# Nanobody substitutions against a Streptomyces DUF2958 protein

The target was a DUF2958 domain-containing protein from Streptomyces, and the sequence used may represent just one of its domains.

Target sequence: MGHNRPTPVTLPNGAEWSVPADTLRTRRGHDFYPTLAQRAAIPALYGTEDIPTPEKVVHLHYFGGACMNWFVTELDPSCGLAFGWAHISDGEWGYFLLPELESISYGPGLVIERDLYWEPKPVREVPQIARVARF

Starting nanobody (VHH, 119 residues): QVQLVESGGGLVQAGGSLRLSCAASGSISRILAEGWYRQAPGKQRELVAAIVFNGSTKYADSVKGRFTISRDNAKNTVYLQMNSLKPGDTAVYYCNLDTSVNGIPGNYWGQGTQVTVSS

Predicted starting complex, target first:
Amino acid sequence: MGHNRPTPVTLPNGAEWSVPADTLRTRRGHDFYPTLAQRAAIPALYGTEDIPTPEKVVHLHYFGGACMNWFVTELDPSCGLAFGWAHISDGEWGYFLLPELESISYGPGLVIERDLYWEPKPVREVPQIARVARF
Amino acid sequence: QVQLVESGGGLVQAGGSLRLSCAASGSISRILAEGWYRQAPGKQRELVAAIVFNGSTKYADSVKGRFTISRDNAKNTVYLQMNSLKPGDTAVYYCNLDTSVNGIPGNYWGQGTQVTVSS
């Protein structure tokens, strides 16, 4: 499997689904996927529908360089499908795949990283979201 | 560019059935989730049913057992089969498509189709 290609997430039409291996682990220097404790704490997909957006908790932050950020509020850890705020050029709420982010590299030195210092907090306390998003 | 075209709405008596269709066309990247939302006058838009790329489904409590979401991948079409309709199901129903390209979300909505359930 080439580390420069996105790792596909197998569709469920008779096919197996799984979270792929952390293929850029050595370049990143840390584990890409959330810990077991983090996975237990993150709501399932659609699990925050009844929570107002400013009060939704951001459990994970992923970043690439200074400008690319992904903030996770819901997660299916069996396939790595996340819901949250993606801020690359314009910020927006939506779905993204953690395996897809894991496989991205931009030039020789830039990979997407899990923010190891992230402490879970409400959206209203995340400046990158609160200053841009409409509540 | 993605275009969503809804069909199948209309007027129906309570207890009746309707099947909504949402056909997606255009430059469709990886589909991650599809769904139906509805909005009644004076209310916020709410999730009715969703289907994610791995086949898992989610339903609002108010429609469980009565509505079924399904997808035809060959036609890029998602369906909402609505049975045992109640006047409280009256709303504009919107199709939603969520995609991703290299971690960049795409979110697309149809124009809406009116469902009216008479008593």

The target's site comprised strand residues including W70, L81, A86, E92 and G94 through L97, helical E100 and L101, and loop residues including Y46, E49, S78, C79 and I88. Numbering ran sequentially along each chain, without an antibody scheme.

Every structure and every effect on binding reported here came from computation, not experiment. Each variant was made from, and compared with, the reference, meaning the best design up to that point.

## The CDR3 proline and CDR1

The first variant combined G55F in CDR2 with P105T in CDR3. Binder G55 had no consistent target contact, while P105 lay against target A86, E92 and G94. For this variant, the predicted strength of binding shrank sharply, and the starting design remained the reference. No reliable complex emerged. Glycine permits unusual backbone angles and proline restricts them, so either substitution could have distorted its loop.

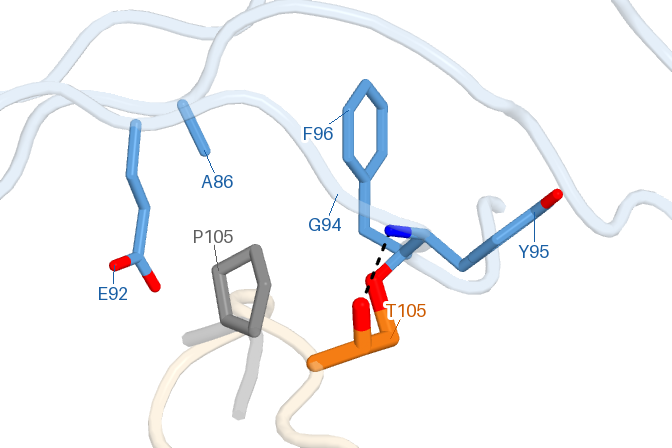
P105T near target A86, E92, G94 and Y95, with the old side chain gray, the new one orange and target residues blue. In every panel, a dashed line is a polar contact in that particular model; the text counts only contacts that most of the models share.

A33V enlarged a CDR1 residue that rested on target Y95. It made the nanobody bind better in the prediction and became the reference. Valine kept the Y95 contact, and its extra methyl groups probably filled the space beside the ring more fully. Elsewhere, binder N54 gained a hydrogen bond to target S78, while binder F53 lost contact with target L81.

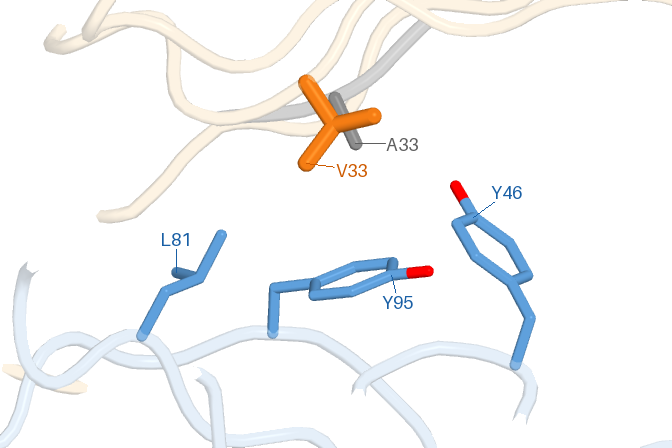
A33V with target Y46, L81 and Y95.

V33T replaced one methyl of that valine, which sat against target Y95, with a hydroxyl. Following this substitution, the binder was predicted to bind far less tightly, so V33 stayed. Threonine no longer packed against Y95 and only grazed target Y46 and L81. Since the two side chains are nearly the same shape, polarity was the likely problem: a hydroxyl is costly to bury without a partner.

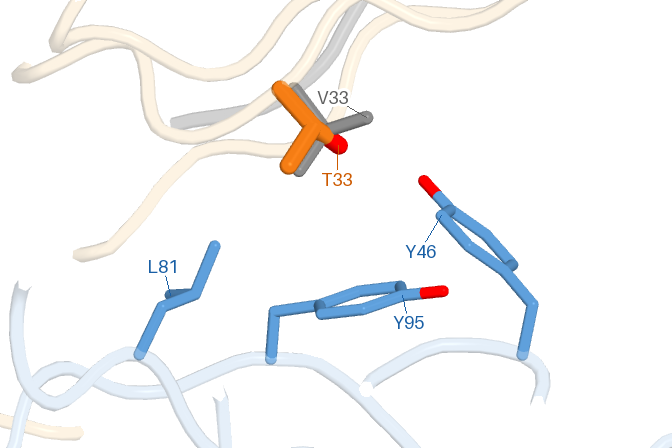
V33T with target Y46, L81 and Y95.

## CDR3 and the Y46 patch of the target

S100L and G103V were made together in CDR3. Binder S100 had hydrogen-bonded to target E100, and the G103 backbone to target W70 and E100. The predicted consequence for complex formation was a large loss, and the pair was dropped. No dependable binding arrangement was found. Leucine has no hydroxyl to offer the glutamate, and valine may have crowded a close backbone approach, but their effects could not be separated.

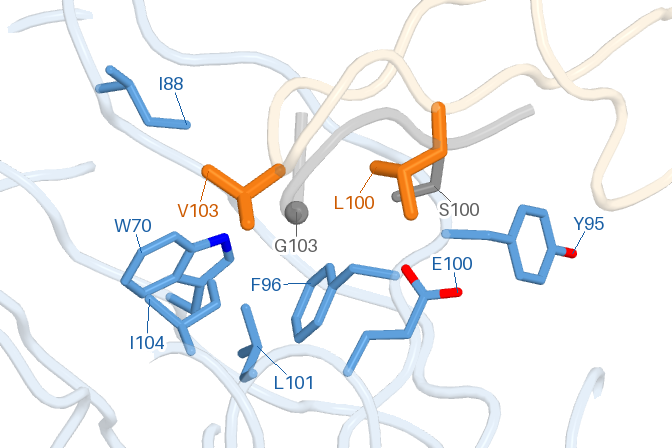
G103V and S100L with target W70, Y95, F96, E100 and L101.

The next variant paired K58R with P105G. Binder K58, in CDR2, lay along target Y46, and P105 covered target A86, E92 and G94. With both present, the binder's modelled hold on the target loosened, and neither was kept. Arginine retained Y46 and added a salt bridge to target E49, whereas glycine made only marginal contact with E92. Losing the proline's packing and rigidity plausibly outweighed the new charge pair, though arginine was never tested alone.

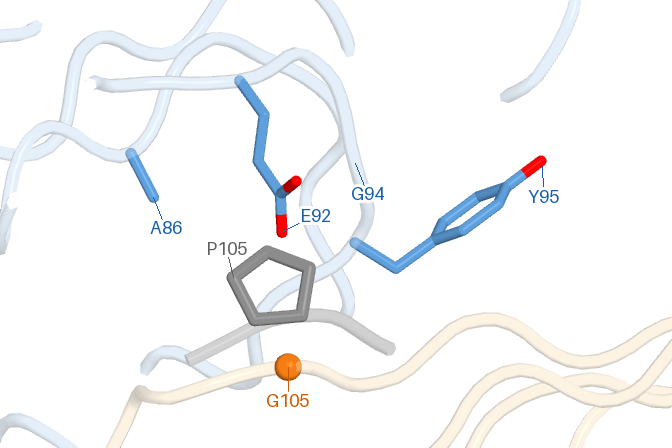
P105G with target A86, E92, G94 and Y95.

K58L and D98F replaced two charged binder residues that leaned on target tyrosines, K58 on Y46 and D98 on Y95. The change seemed to hurt predicted binding badly, and the reference stood. The variant could not be placed on the target with confidence. Phenylalanine may have been too large for the space beside Y95, or leucine a poor match for Y46.

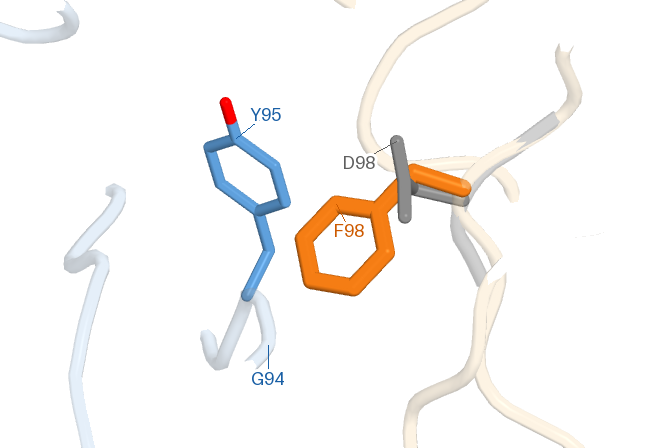
D98F near target G94 and Y95, with the variant laid onto the earlier design's pose.

## Around E100 and the strands of the target

R30F altered a CDR1 arginine that only brushed target L97 and E100. The predicted strength of binding fell, and R30 was retained. Phenylalanine found no lasting contact. The contacts explained little here, although the arginine may have supplied a longer-range attraction to the acidic E100.

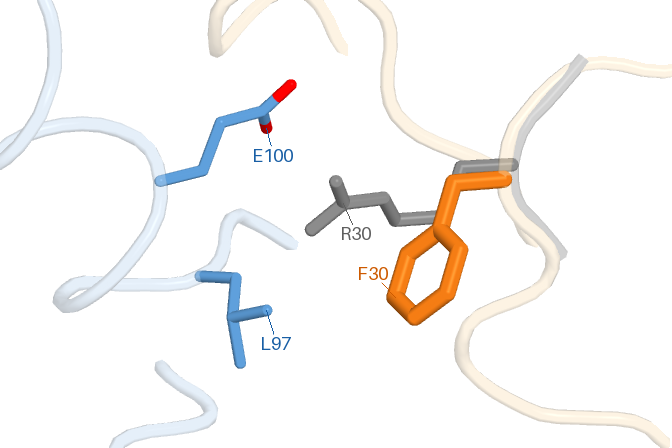
R30F with target L97 and E100.

G103S added a small side chain where the binder's backbone hydrogen-bonded to target W70 and E100. It made the nanobody bind far worse in the model and was discarded. Serine kept the backbone bond to W70, hydrogen-bonded to E100, and packed against target W70 and L101. However, binder L32 lost target F96, and binder N54 lost its bond to target S78. Even a small side chain here apparently shifted how the whole nanobody sat, so local contacts were a poor guide.

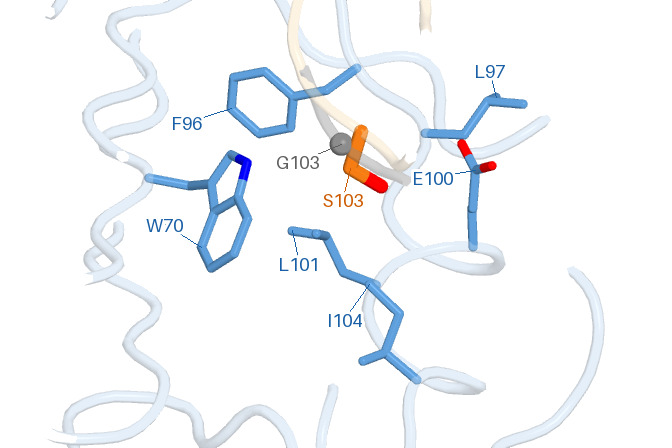
G103S with target W70, F96, L97, E100 and L101.

L32E was combined with G103I. Binder L32, in CDR1, nestled among target L81, Y95 and F96, while G103 made its backbone bonds to target W70 and E100. Following these substitutions, the binder was expected to bind much less tightly, and the reference was unchanged. Glutamate still touched L81 and Y95 but lost F96 and brought a negative charge close to target E100. Isoleucine made no stable contact, and binder S100 lost its bond to E100. Charge repulsion and crowding at position 103 may both have contributed.

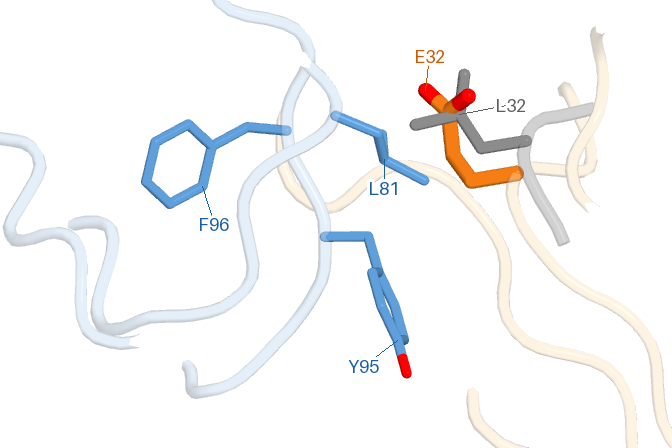
L32E with target L81, Y95 and F96.

P105H, made alone, replaced the binder's proline over target A86, E92 and G94. The computed effect on complex formation was a large loss, so proline stayed. Histidine touched A86 and E92 and hydrogen-bonded to E92, but no longer reached G94. Binder V52 picked up contact with target L81, while the bonds from binder G103 to target W70 and binder N54 to target S78 disappeared. The proline ring probably both fitted this shallow patch and held CDR3 in shape, which a new hydrogen bond did not replace.

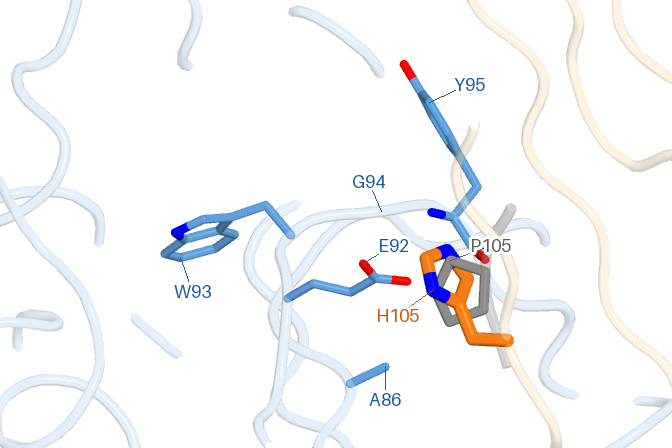
P105H with target A86, E92, W93, G94 and Y95.

## Polar positions in CDR3 and CDR2

D98N and N102L were introduced together. Binder D98 rested on target Y95, and the N102 backbone hydrogen-bonded to target E100. With this pair in place, the predicted hold on the target tightened, and the variant became the reference. Asparagine kept the Y95 contact, while leucine only skimmed target W70, E100, I104 and Y106. The contacts did not account for the gain. Removing a negative charge near an acidic surface, with little change in size, may have helped, but neither substitution was isolated.

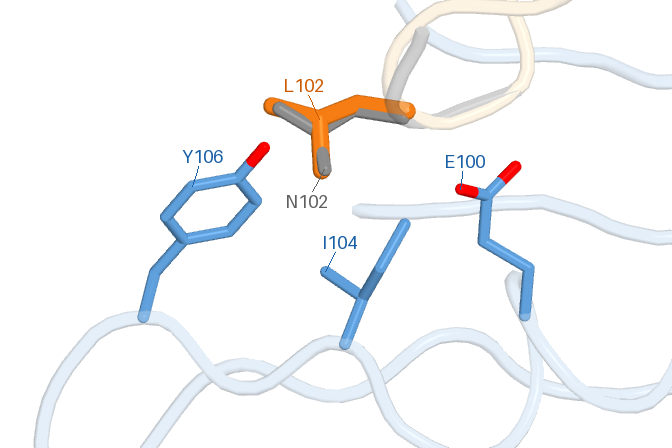
N102L with target E100, I104 and Y106.

K58H and S100T came next, at the binder lysine against target Y46 and the binder serine bonded to target E100. The change seemed to help predicted binding, and both were carried forward in the new reference. Histidine stayed on Y46, and threonine preserved the E100 hydrogen bond. Binder L32 also reached target L97, binder N54 packed against target C79, and the binder's L102 backbone bonded to E100. Histidine's ring may have suited the tyrosine, and threonine may have stiffened CDR3 while keeping a hydroxyl; the credit could not be divided.

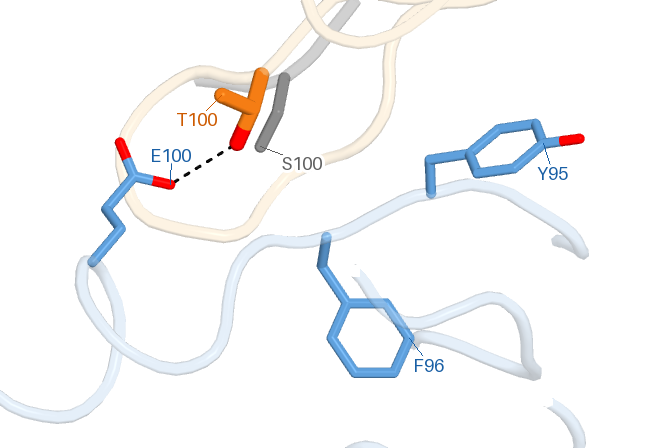
S100T with target Y95, F96 and E100.

## CDR3 along the target's strands

T99V accompanied P105Y. Binder T99 had only a faint contact with target Y95, and P105 sat on target A86, E92 and G94. For this variant, modelled binding strength dropped steeply, and it was set aside. Valine made no persistent contact, while tyrosine lay on target E92, W93 and G94, off A86. Binder L32 lost target L97, and the bonds from binder T100 to target E100 and binder G103 to target W70 were gone. As with histidine, a larger ring at position 105 probably displaced the loop, though T99V may have contributed.

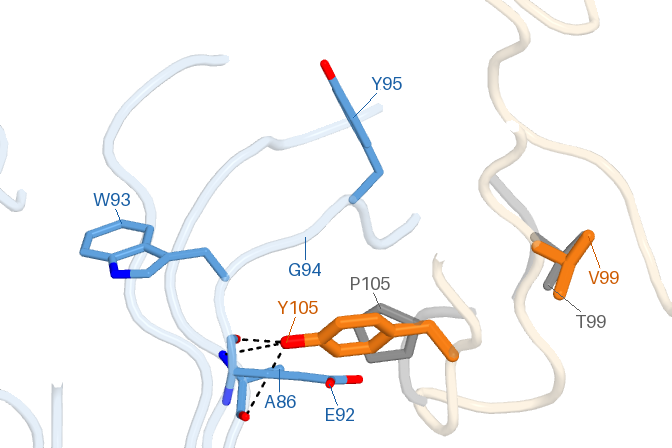
P105Y and T99V with target A86, E92, W93, G94 and Y95.

I104P with P105I swapped two neighbours in CDR3. Binder I104 had packed against target I88, and P105 against target A86, E92 and G94. The swap made the nanobody bind far worse by prediction and was not adopted. The relocated proline had no regular contact, and isoleucine reached only E92. Binder R30 gained a salt bridge to target E100, but binder T100 lost its bond there, and binder L32 lost target F96 and L97. With composition unchanged, the exact placement of these residues appeared to be what mattered.

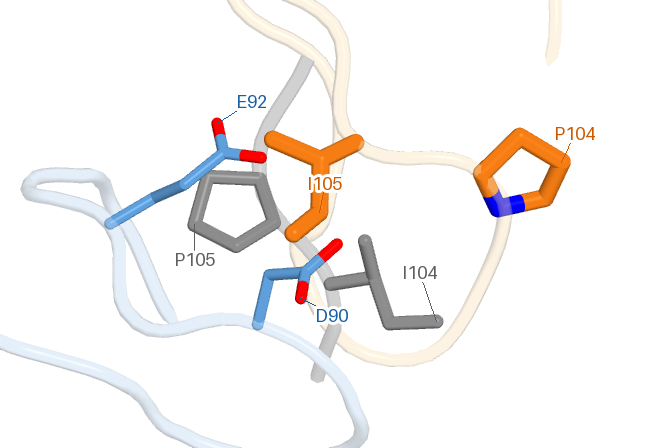
P105I and I104P near target D90 and E92, with the old binder laid onto the new pose.

## CDR2 beside L81 of the target

V52T put a hydroxyl on a binder residue that touched target L81. Following this substitution, the binder was predicted to bind about as tightly as the reference, which kept V52. Threonine maintained the L81 contact, binder F53 regained its own, and binder H58 hydrogen-bonded to target E49. The same exchange had been very costly at position 33, suggesting that position 52 was less tightly enclosed.

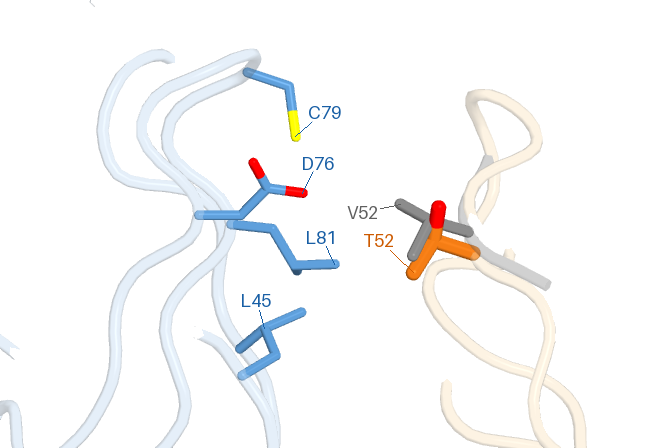
V52T with target L45, D76, C79 and L81.

## The final design and what the target favored

The best design carried A33V, K58H, D98N, S100T and N102L. It was predicted to bind far better than the starting nanobody, with a confidently modelled interface.

Final sequence: QVQLVESGGGLVQAGGSLRLSCAASGSISRILVEGWYRQAPGKQRELVAAIVFNGSTHYADSVKGRFTISRDNAKNTVYLQMNSLKPGDTAVYYCNLNTTVLGIPGNYWGQGTQVTVSS

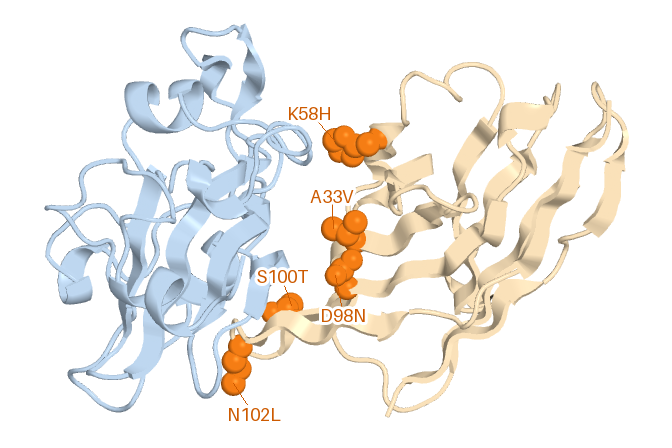
The whole final complex, with the target pale blue, the binder pale orange and side chains that differ from the start as orange spheres.

The predictions favored nonpolar CDR1 side chains on the target's central patch: leucine at 32 against L81 and Y95 through L97, and valine at 33 against L81 and Y95. Binder F53 and N54 engaged the target's S78–C79 loop, and position 52 accepted valine or threonine. Binder L47, A50 and H58 met target Y46.

In CDR3, they favored a small hydroxyl side chain at 100 for target E100, glycine at 103 for backbone bonds to target W70 and E100, isoleucine at 104 on target I88, and proline at 105 over target A86, E92 and G94. Binder H58, N98, T100 and L102 were supported only as members of pairs.

The clearest things to avoid were replacing binder G103 or P105, putting a hydroxyl at 33, and exchanging R30 for phenylalanine. Negative charge at 32 and large hydrophobic residues at 98 or 100 were also suspect, though seen only in combinations. In these models, an added hydrogen bond or salt bridge did not make up for disturbing the fit of CDR3.